The starting design is a 90-residue minibinder set against the beta subunit of a bacterial glycine-tRNA ligase, possibly a single domain of it. All structures and effects on binding described here are computed, and none has been measured.

Target sequence: MSAKDFLVELGTEELPPKALNSLGEAFLSGIEKGLKAAGLSYAAARFYAAPRRLAMLVEQLAVQQPDRTVNLDGPPLQAAFDASGNPTQAALGFAKKCGVDLQQIDKSGPKLRFSQTIAG

Starting design: GEEAEFRLEQRAAEAAAALFQEGLAPLFRENGVSSEFEVRSERKREDGEPYLRVEFFNGGRERARITVRMADSPERRREFYEDRLRPYLQ

Folding the sequences together gives this model.
């Protein structure tokens, strides 16, 4: 597992000076909350503020390889279901090839699709 | 891996953007500026090093920009402190 520093900078022309610290604190809190929710550890996080810029430094963020998604595309929906809405042999064959029931196959796009997560 | 690092950069940028828009929405409304943004995201390179840039537009104008950079060497870490953070430090 590698750990790296991340620098997030925000530039805008419309930061009021009196709000810089409160915006910076909210920005930092939000990023810390998101990192903790993702289960990512880090040594420190802090913000910096200037009239038209906010910056956040996250020190030693543990960068974990994410699971990857492999998409398997099958027949077009037109070929996967007949006029009555029943699955064809093309659809059943695709499900068998993927090792799942047809109900586990994504039918929302133009083709049948099975998405599989492979641990990294 | 590089894909894992890119996804992390995107998550950080999205979280920061959402919270920044939320914190700025009242100010935008007070000044008659929409708080709805068109968002463009692009992986860029600077001196051979990649970074993520996210630009926020409304009314055809760029209103805010987020950049996310990573340091995986002592030289890049020094750059963060000595070059990029210097405007914030007195």

The binder's third strand runs alongside the target's Asp5 to Gly11, held by backbone hydrogen bonds. On one side, its first helix lies against target Phe6, Leu10 and Phe27. On the other, its second helix covers target Leu7, Tyr48 and Leu57. Each step below mutates the binder's working design, the best so far.

Q: Say we change leucine 8 to tyrosine and isoleucine 66 to phenylalanine. Leu8 nestles among target Phe6, Leu40, Leu61 and Val63, and Ile66 touches target Leu10. Is the prediction a gain, a loss, or no real change in binding?

A: A loss. Phe66 adds target Phe27, but Tyr8 gives up target Leu61. A long, polar-tipped ring may suit this hydrophobic patch poorly, though either mutation could be responsible.

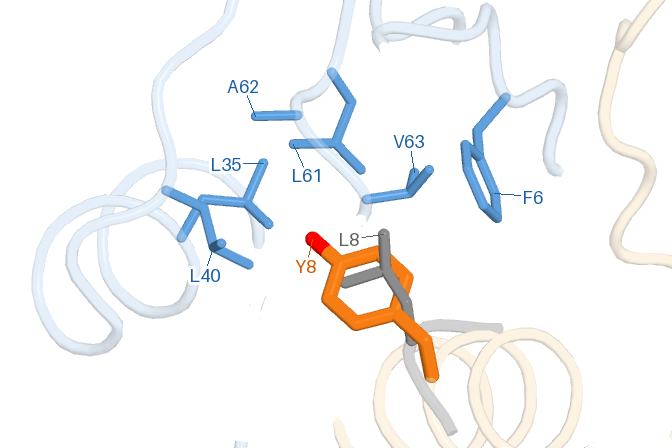
Leucine 8 to tyrosine near target Phe6, Leu40 and Leu61, with the old side chain gray, the new one orange and target residues blue. Only one of the repeated predictions is pictured each time, with dashes for its possible hydrogen bonds; the text goes by what most predictions agree on, which may be fewer bonds.

Q: Arg77 forms a salt bridge with target Asp5, and Leu85 touches target Leu7 and Tyr48. With arginine 77 to lysine and leucine 85 to valine, is the predicted binder stronger or weaker?

A: Neither; it is about equivalent. Lys77 stays against Asp5 without the bridge, and the shorter Val85 reaches only Tyr48. Neither lost contact seems essential.

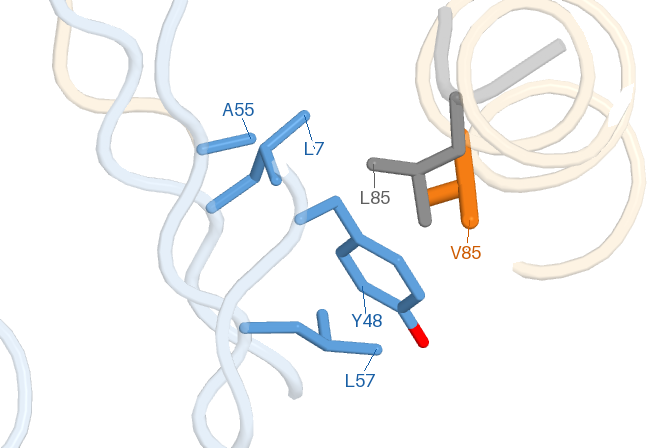
Leucine 85 to valine beside target Leu7 and Tyr48.

Q: What happens to modelled binding with threonine 67 to alanine, methionine 70 to leucine and arginine 77 to glutamate? Thr67 pairs its backbone with target Glu9, Met70 rests on target Lys4 and Phe6, and Arg77 bridges to target Asp5.

A: It gets much weaker, and the binder shifts. Ala67 and Leu70 keep the old contacts, while Glu77 leaves Asp5. Since lysine was tolerated, charge repulsion is a plausible cause, although alanine's weaker preference for strands may contribute.

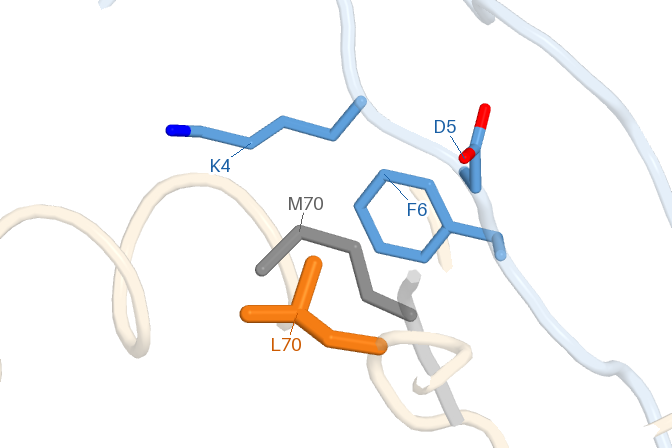
Methionine 70 to leucine beside target Lys4 and Phe6.

Q: Suppose we make leucine 19 to phenylalanine and threonine 67 to valine. Leu19 touches target Gly30, and Thr67 has its backbone bond to target Glu9. Predicted gain, loss, or no real change?

A: Gain, and this becomes the working design. Phe19 settles among target Leu10, Ala26, Phe27 and Leu54, while Val67 keeps the backbone bond. The ring probably fills a hydrophobic hollow between the target's helix and sheet, though this step cannot separate the mutations.

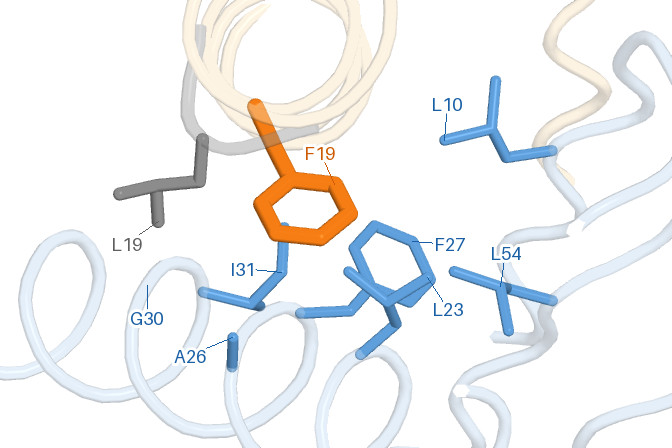
Leucine 19 to phenylalanine among target Leu10, Ala26, Phe27 and Leu54.

Q: Ala16 touches target Phe27, Phe19 sits in its hollow, and Val68 lies on target Val8. Do alanine 16 to lysine, phenylalanine 19 to isoleucine and valine 68 to glutamine give a stronger or weaker predicted binder?

A: A much weaker one, in an altered pose. Lys16 ends up by target Phe6 and Val63, Ile19 by target Leu35 and Ala38, and Gln68 by target Lys4 and Phe6. Losing the ring while putting polar groups on a greasy face probably dislodges the helix.

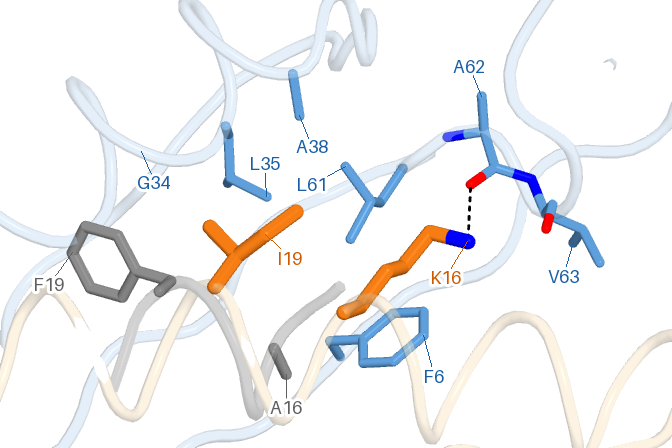
Phenylalanine 19 to isoleucine and alanine 16 to lysine near target Phe6, Leu35 and Val63, with the old binder overlaid on the new pose.

Q: What does the model make of alanine 64 to leucine with isoleucine 66 to proline? Ala64 grazes target Leu10 to Thr12, and Ile66 rests on target Leu10.

A: Predicted binding drops sharply, and the binder cannot be placed reliably. Proline lacks a backbone NH and distorts strands, so it is the likelier culprit, but leucine might also crowd the site.

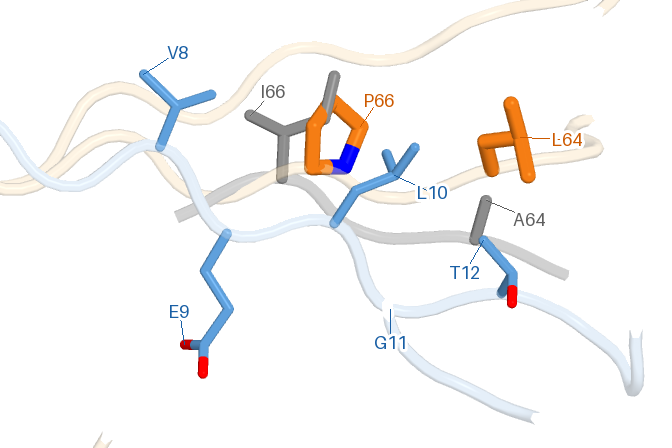
Alanine 64 to leucine and isoleucine 66 to proline opposite target Val8 to Thr12.

Q: Say we introduce alanine 64 to histidine and tyrosine 88 to glutamine. Ala64 hardly meets the target, whereas Tyr88 hydrogen-bonds to target Glu9 and lies across target Tyr48, Ala49, Ala50, Arg53 and Ala55. Should we expect a gain, a loss, or little change?

A: A large loss. His64 bonds to the backbone of target Glu13, but Gln88 retains only Ala50 and Arg53. The missing ring could explain this, as could bulk at position 64, which was also enlarged in the previous step.

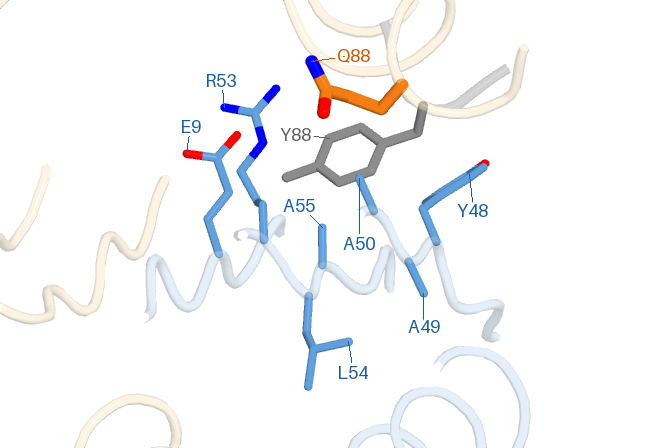
Tyrosine 88 to glutamine near target Glu9, Tyr48 and Arg53.

Q: Phe19 occupies the hollow, and Phe80 covers target Asp5, Leu7 and Leu57. Is the variant with phenylalanine 19 to leucine and phenylalanine 80 to isoleucine predicted to be stronger or weaker?

A: Weaker. Leu19 keeps only target Phe27, and Ile80 only target Leu7. Both replacements remain hydrophobic, which suggests that size and shape matter at one or both sites.

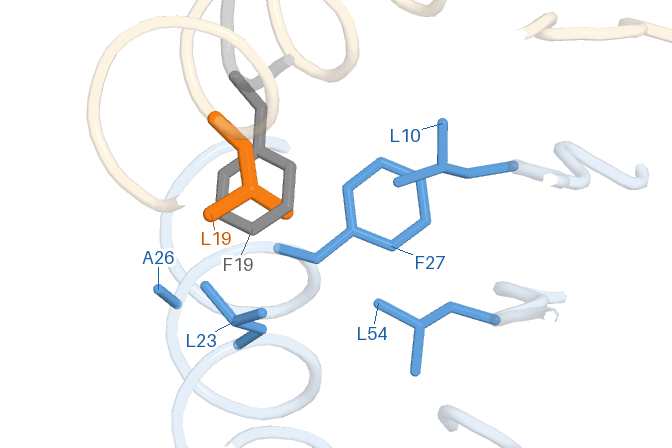
Phenylalanine 19 to leucine near target Leu10, Phe27 and Leu54.

Q: How does predicted binding respond to alanine 4 to proline, alanine 15 to phenylalanine and alanine 71 to valine? Ala4 skims target Val63 and Gln64, Ala15 skims target Ile31, and Ala71 bonds to target Asp5 through its backbone.

A: It is roughly unchanged, so the working design stays. Pro4 and Val71 behave like their predecessors. Phe15 meets target Phe27, Gly30 and Ile31, but Phe19 loses target Leu10, so the new packing may merely replace old packing.

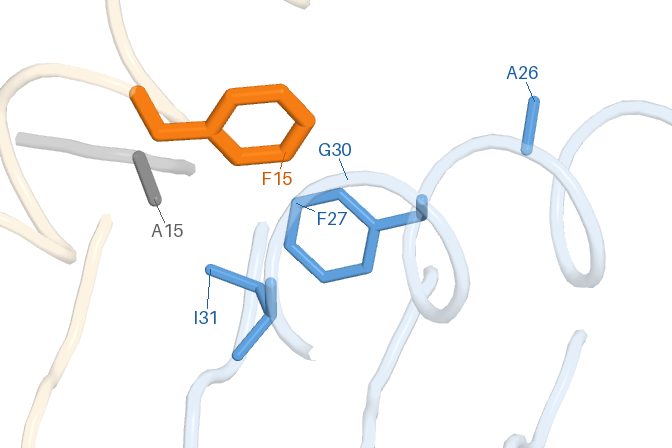
Alanine 15 to phenylalanine beside target Phe27, Gly30 and Ile31.

Q: Take glutamate 9 to leucine, phenylalanine 19 to leucine and leucine 89 to isoleucine. The binder's Glu9 brushes target Phe6, Phe19 fills the hollow, and Leu89 touches target Tyr48. Computed gain, loss, or no real change?

A: Loss. Leu9 settles on Phe6 and Ile89 keeps Tyr48. Leu19 lies along target Phe27, Gly30 and Ile31 without reaching target Leu10 or Leu54, which again points to the value of the ring.

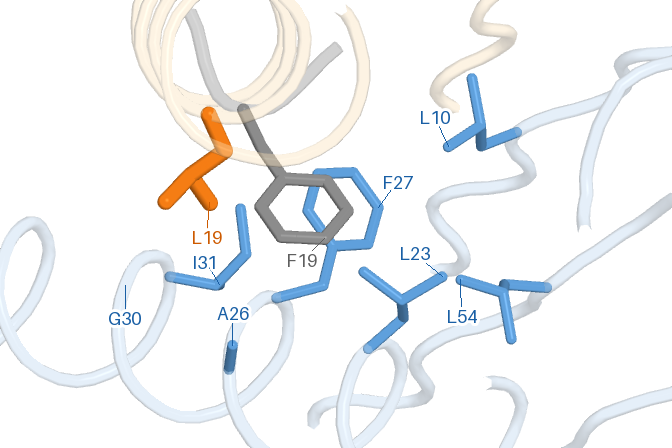
Phenylalanine 19 to leucine near target Leu10, Phe27, Gly30 and Ile31.

Q: Met70 rests on target Lys4 and Phe6, while Tyr81 touches target Leu57 and hydrogen-bonds to target Glu59. Would methionine 70 to phenylalanine with tyrosine 81 to glutamine be a stronger or weaker binder in the model?

A: Neither, and it is not kept. Phe70 extends to target Leu61 and Val63, whereas Gln81 almost loses touch with the target. The effects may cancel, or both may be small.

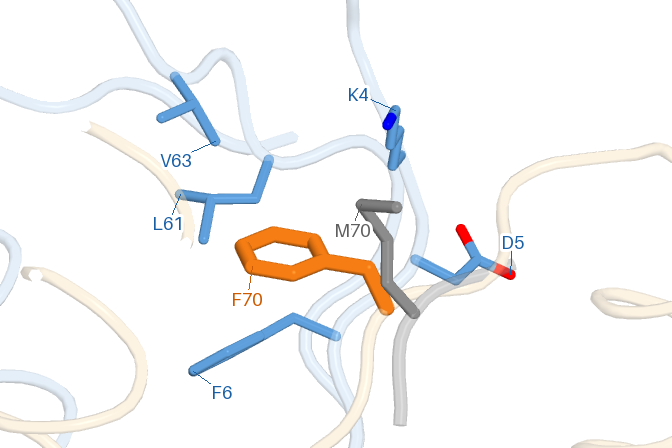
Methionine 70 to phenylalanine near target Phe6, Leu61 and Val63.

Q: What happens to predicted binding with leucine 8 to tyrosine and arginine 63 to proline? Leu8 sits in the patch around target Phe6, and Arg63 forms a salt bridge with target Glu13.

A: It becomes far weaker, with no dependable placement of the binder. The earlier Tyr8 variant still docked, so suspicion falls on proline, which removes the charge and may deform the pairing strand.

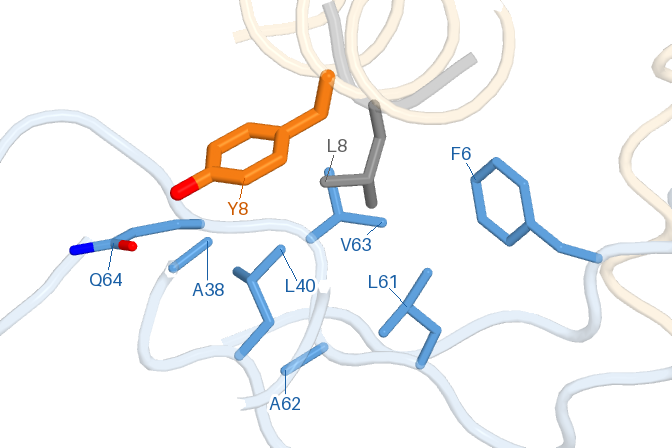
Leucine 8 to tyrosine, overlaid on the earlier pose, near target Phe6, Leu40 and Val63.

Q: Say we make glutamate 9 to glutamine and valine 67 to threonine. The binder's Glu9 brushes target Phe6, and Val67 pairs its backbone with the target's Glu9. Predicted gain, loss, or no real change?

A: No real change, and Val67 stays. Both contacts persist, as one would expect for similarly shaped replacements. Because threonine returns at no evident cost, Phe19 probably supplied the earlier gain.

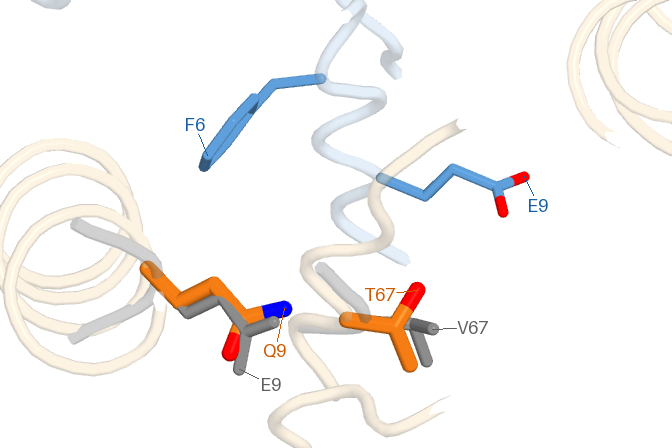
Valine 67 to threonine and glutamate 9 to glutamine, with target Phe6 and Glu9.

Q: Phe20 touches target Leu10 and Thr12, and Tyr88 lies by target Tyr48 and Arg53 while bonding to target Glu9. Do phenylalanine 20 to leucine and tyrosine 88 to phenylalanine give a stronger or weaker predicted binder?

A: A weaker one. Leu20 scarcely reaches Leu10, and Phe88 keeps the packing but has no hydroxyl to offer Glu9. Either loss could account for the result.

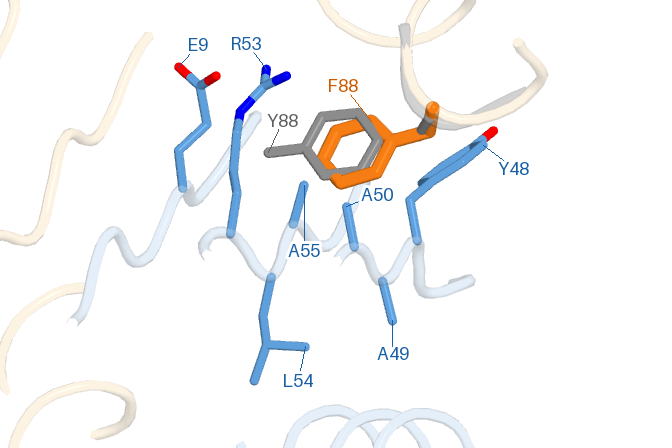
Tyrosine 88 to phenylalanine near target Glu9, Tyr48 and Arg53.

Q: What happens to modelled binding with leucine 8 to tyrosine and leucine 24 to arginine? Leu8 occupies its usual patch, and Leu24 touches target Leu10, Leu15 and Leu23.

A: It gets weaker. Tyr8 bonds to the backbone of target Gln64 but leaves target Phe6 and Leu61, and Arg24 keeps only Leu23. Both sites appear to prefer a compact hydrophobic side chain, though neither is tested alone.

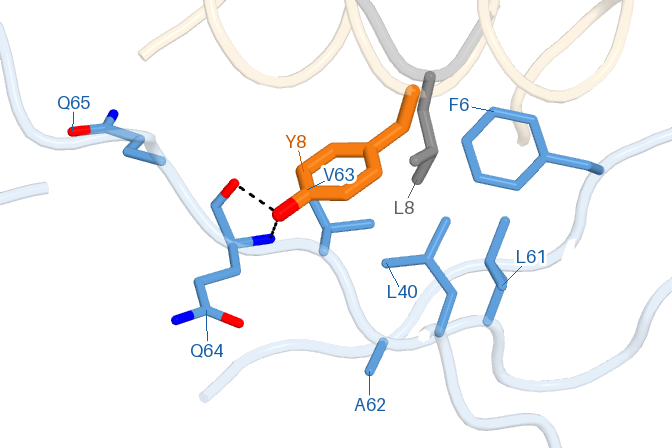
Leucine 8 to tyrosine near target Phe6, Leu61 and Gln64.

Q: Suppose we make proline 74 to leucine, arginine 86 to isoleucine and proline 87 to threonine. None of these has a lasting contact with the target in the working design. Predicted gain, loss, or no real change?

A: Gain, and all three are carried forward. The pose shifts, and Leu74, in the loop before the second helix, meets target Asp5, Phe6, Leu7 and Leu57, with a backbone hydrogen bond to Asp5. It plausibly extends the strand pairing while covering hydrophobic surface. Ile86 and Thr87 still make no steady contact, but could help by reshaping the helix.

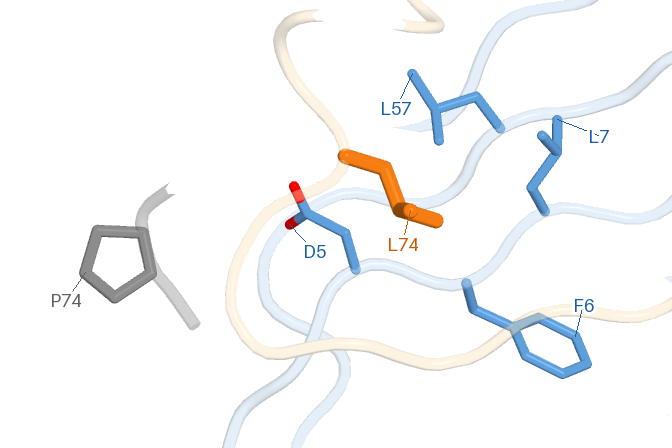
Proline 74 to leucine near target Asp5, Leu7 and Leu57, with the old binder overlaid on the new pose.

Q: Phe19 fills the hollow, now also touching target Leu23; Asp72 grazes target Lys4, Asp5 and Gln60; and Leu85 touches target Tyr48. With phenylalanine 19 to asparagine, aspartate 72 to leucine and leucine 85 to alanine, is the predicted binder stronger or weaker?

A: Much weaker. Leu72 rests on Lys4, and Ala85 keeps Tyr48. Asn19 bonds to the backbone of target Ala26 and touches target Phe27, but abandons the surrounding leucines. A hydrogen bond probably cannot make up for the emptied hollow.

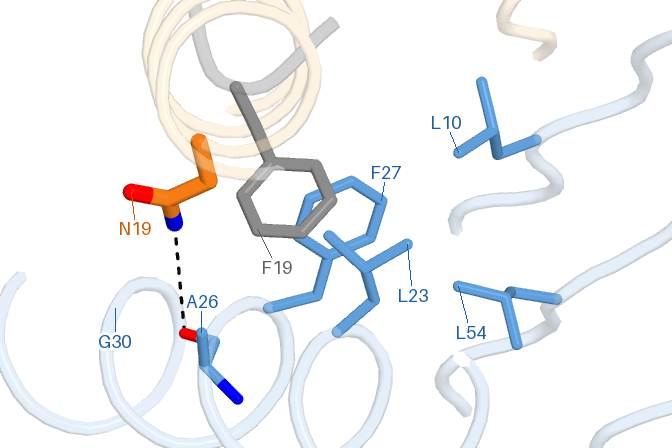
Phenylalanine 19 to asparagine near target Leu10, Ala26 and Phe27.

The best design overall carries leucine 19 to phenylalanine, threonine 67 to valine, proline 74 to leucine, arginine 86 to isoleucine and proline 87 to threonine. It is predicted to bind far better than the start, with a confidently modelled interface.

Final design: GEEAEFRLEQRAAEAAAAFFQEGLAPLFRENGVSSEFEVRSERKREDGEPYLRVEFFNGGRERARIVVRMADSLERRREFYEDRLITYLQ

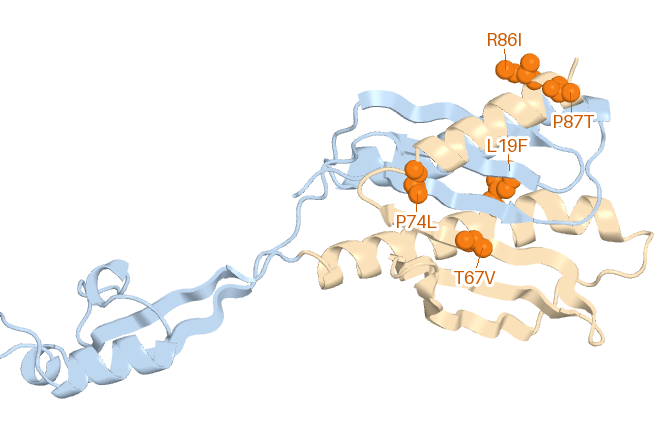
The whole final complex, with the target pale blue, the binder pale orange and the side chains that differ from the start as orange spheres.

For this target, the predictions favor an unbroken binder strand, from about position 63 to 71, paired with target Asp5 to Gly11. Beside it, they favor phenylalanine at binder position 19, reaching into the hollow around target Leu10, Phe27 and Leu54. They also support leucine at 8 and 24, phenylalanine at 20, and a small residue at 16, although these were only changed alongside others.

On the opposite side, the predictions favor leucine at binder position 74, against target Leu7 and Leu57. Tyrosine suits the patch around target Glu9, Tyr48 and Arg53: binder Tyr88 serves there in the earlier pose, and Tyr81 in the final one. The predictions argue against proline or a bulky position 64 in the pairing strand, negative charge facing target Asp5, and polar groups on the first helix's hydrophobic face.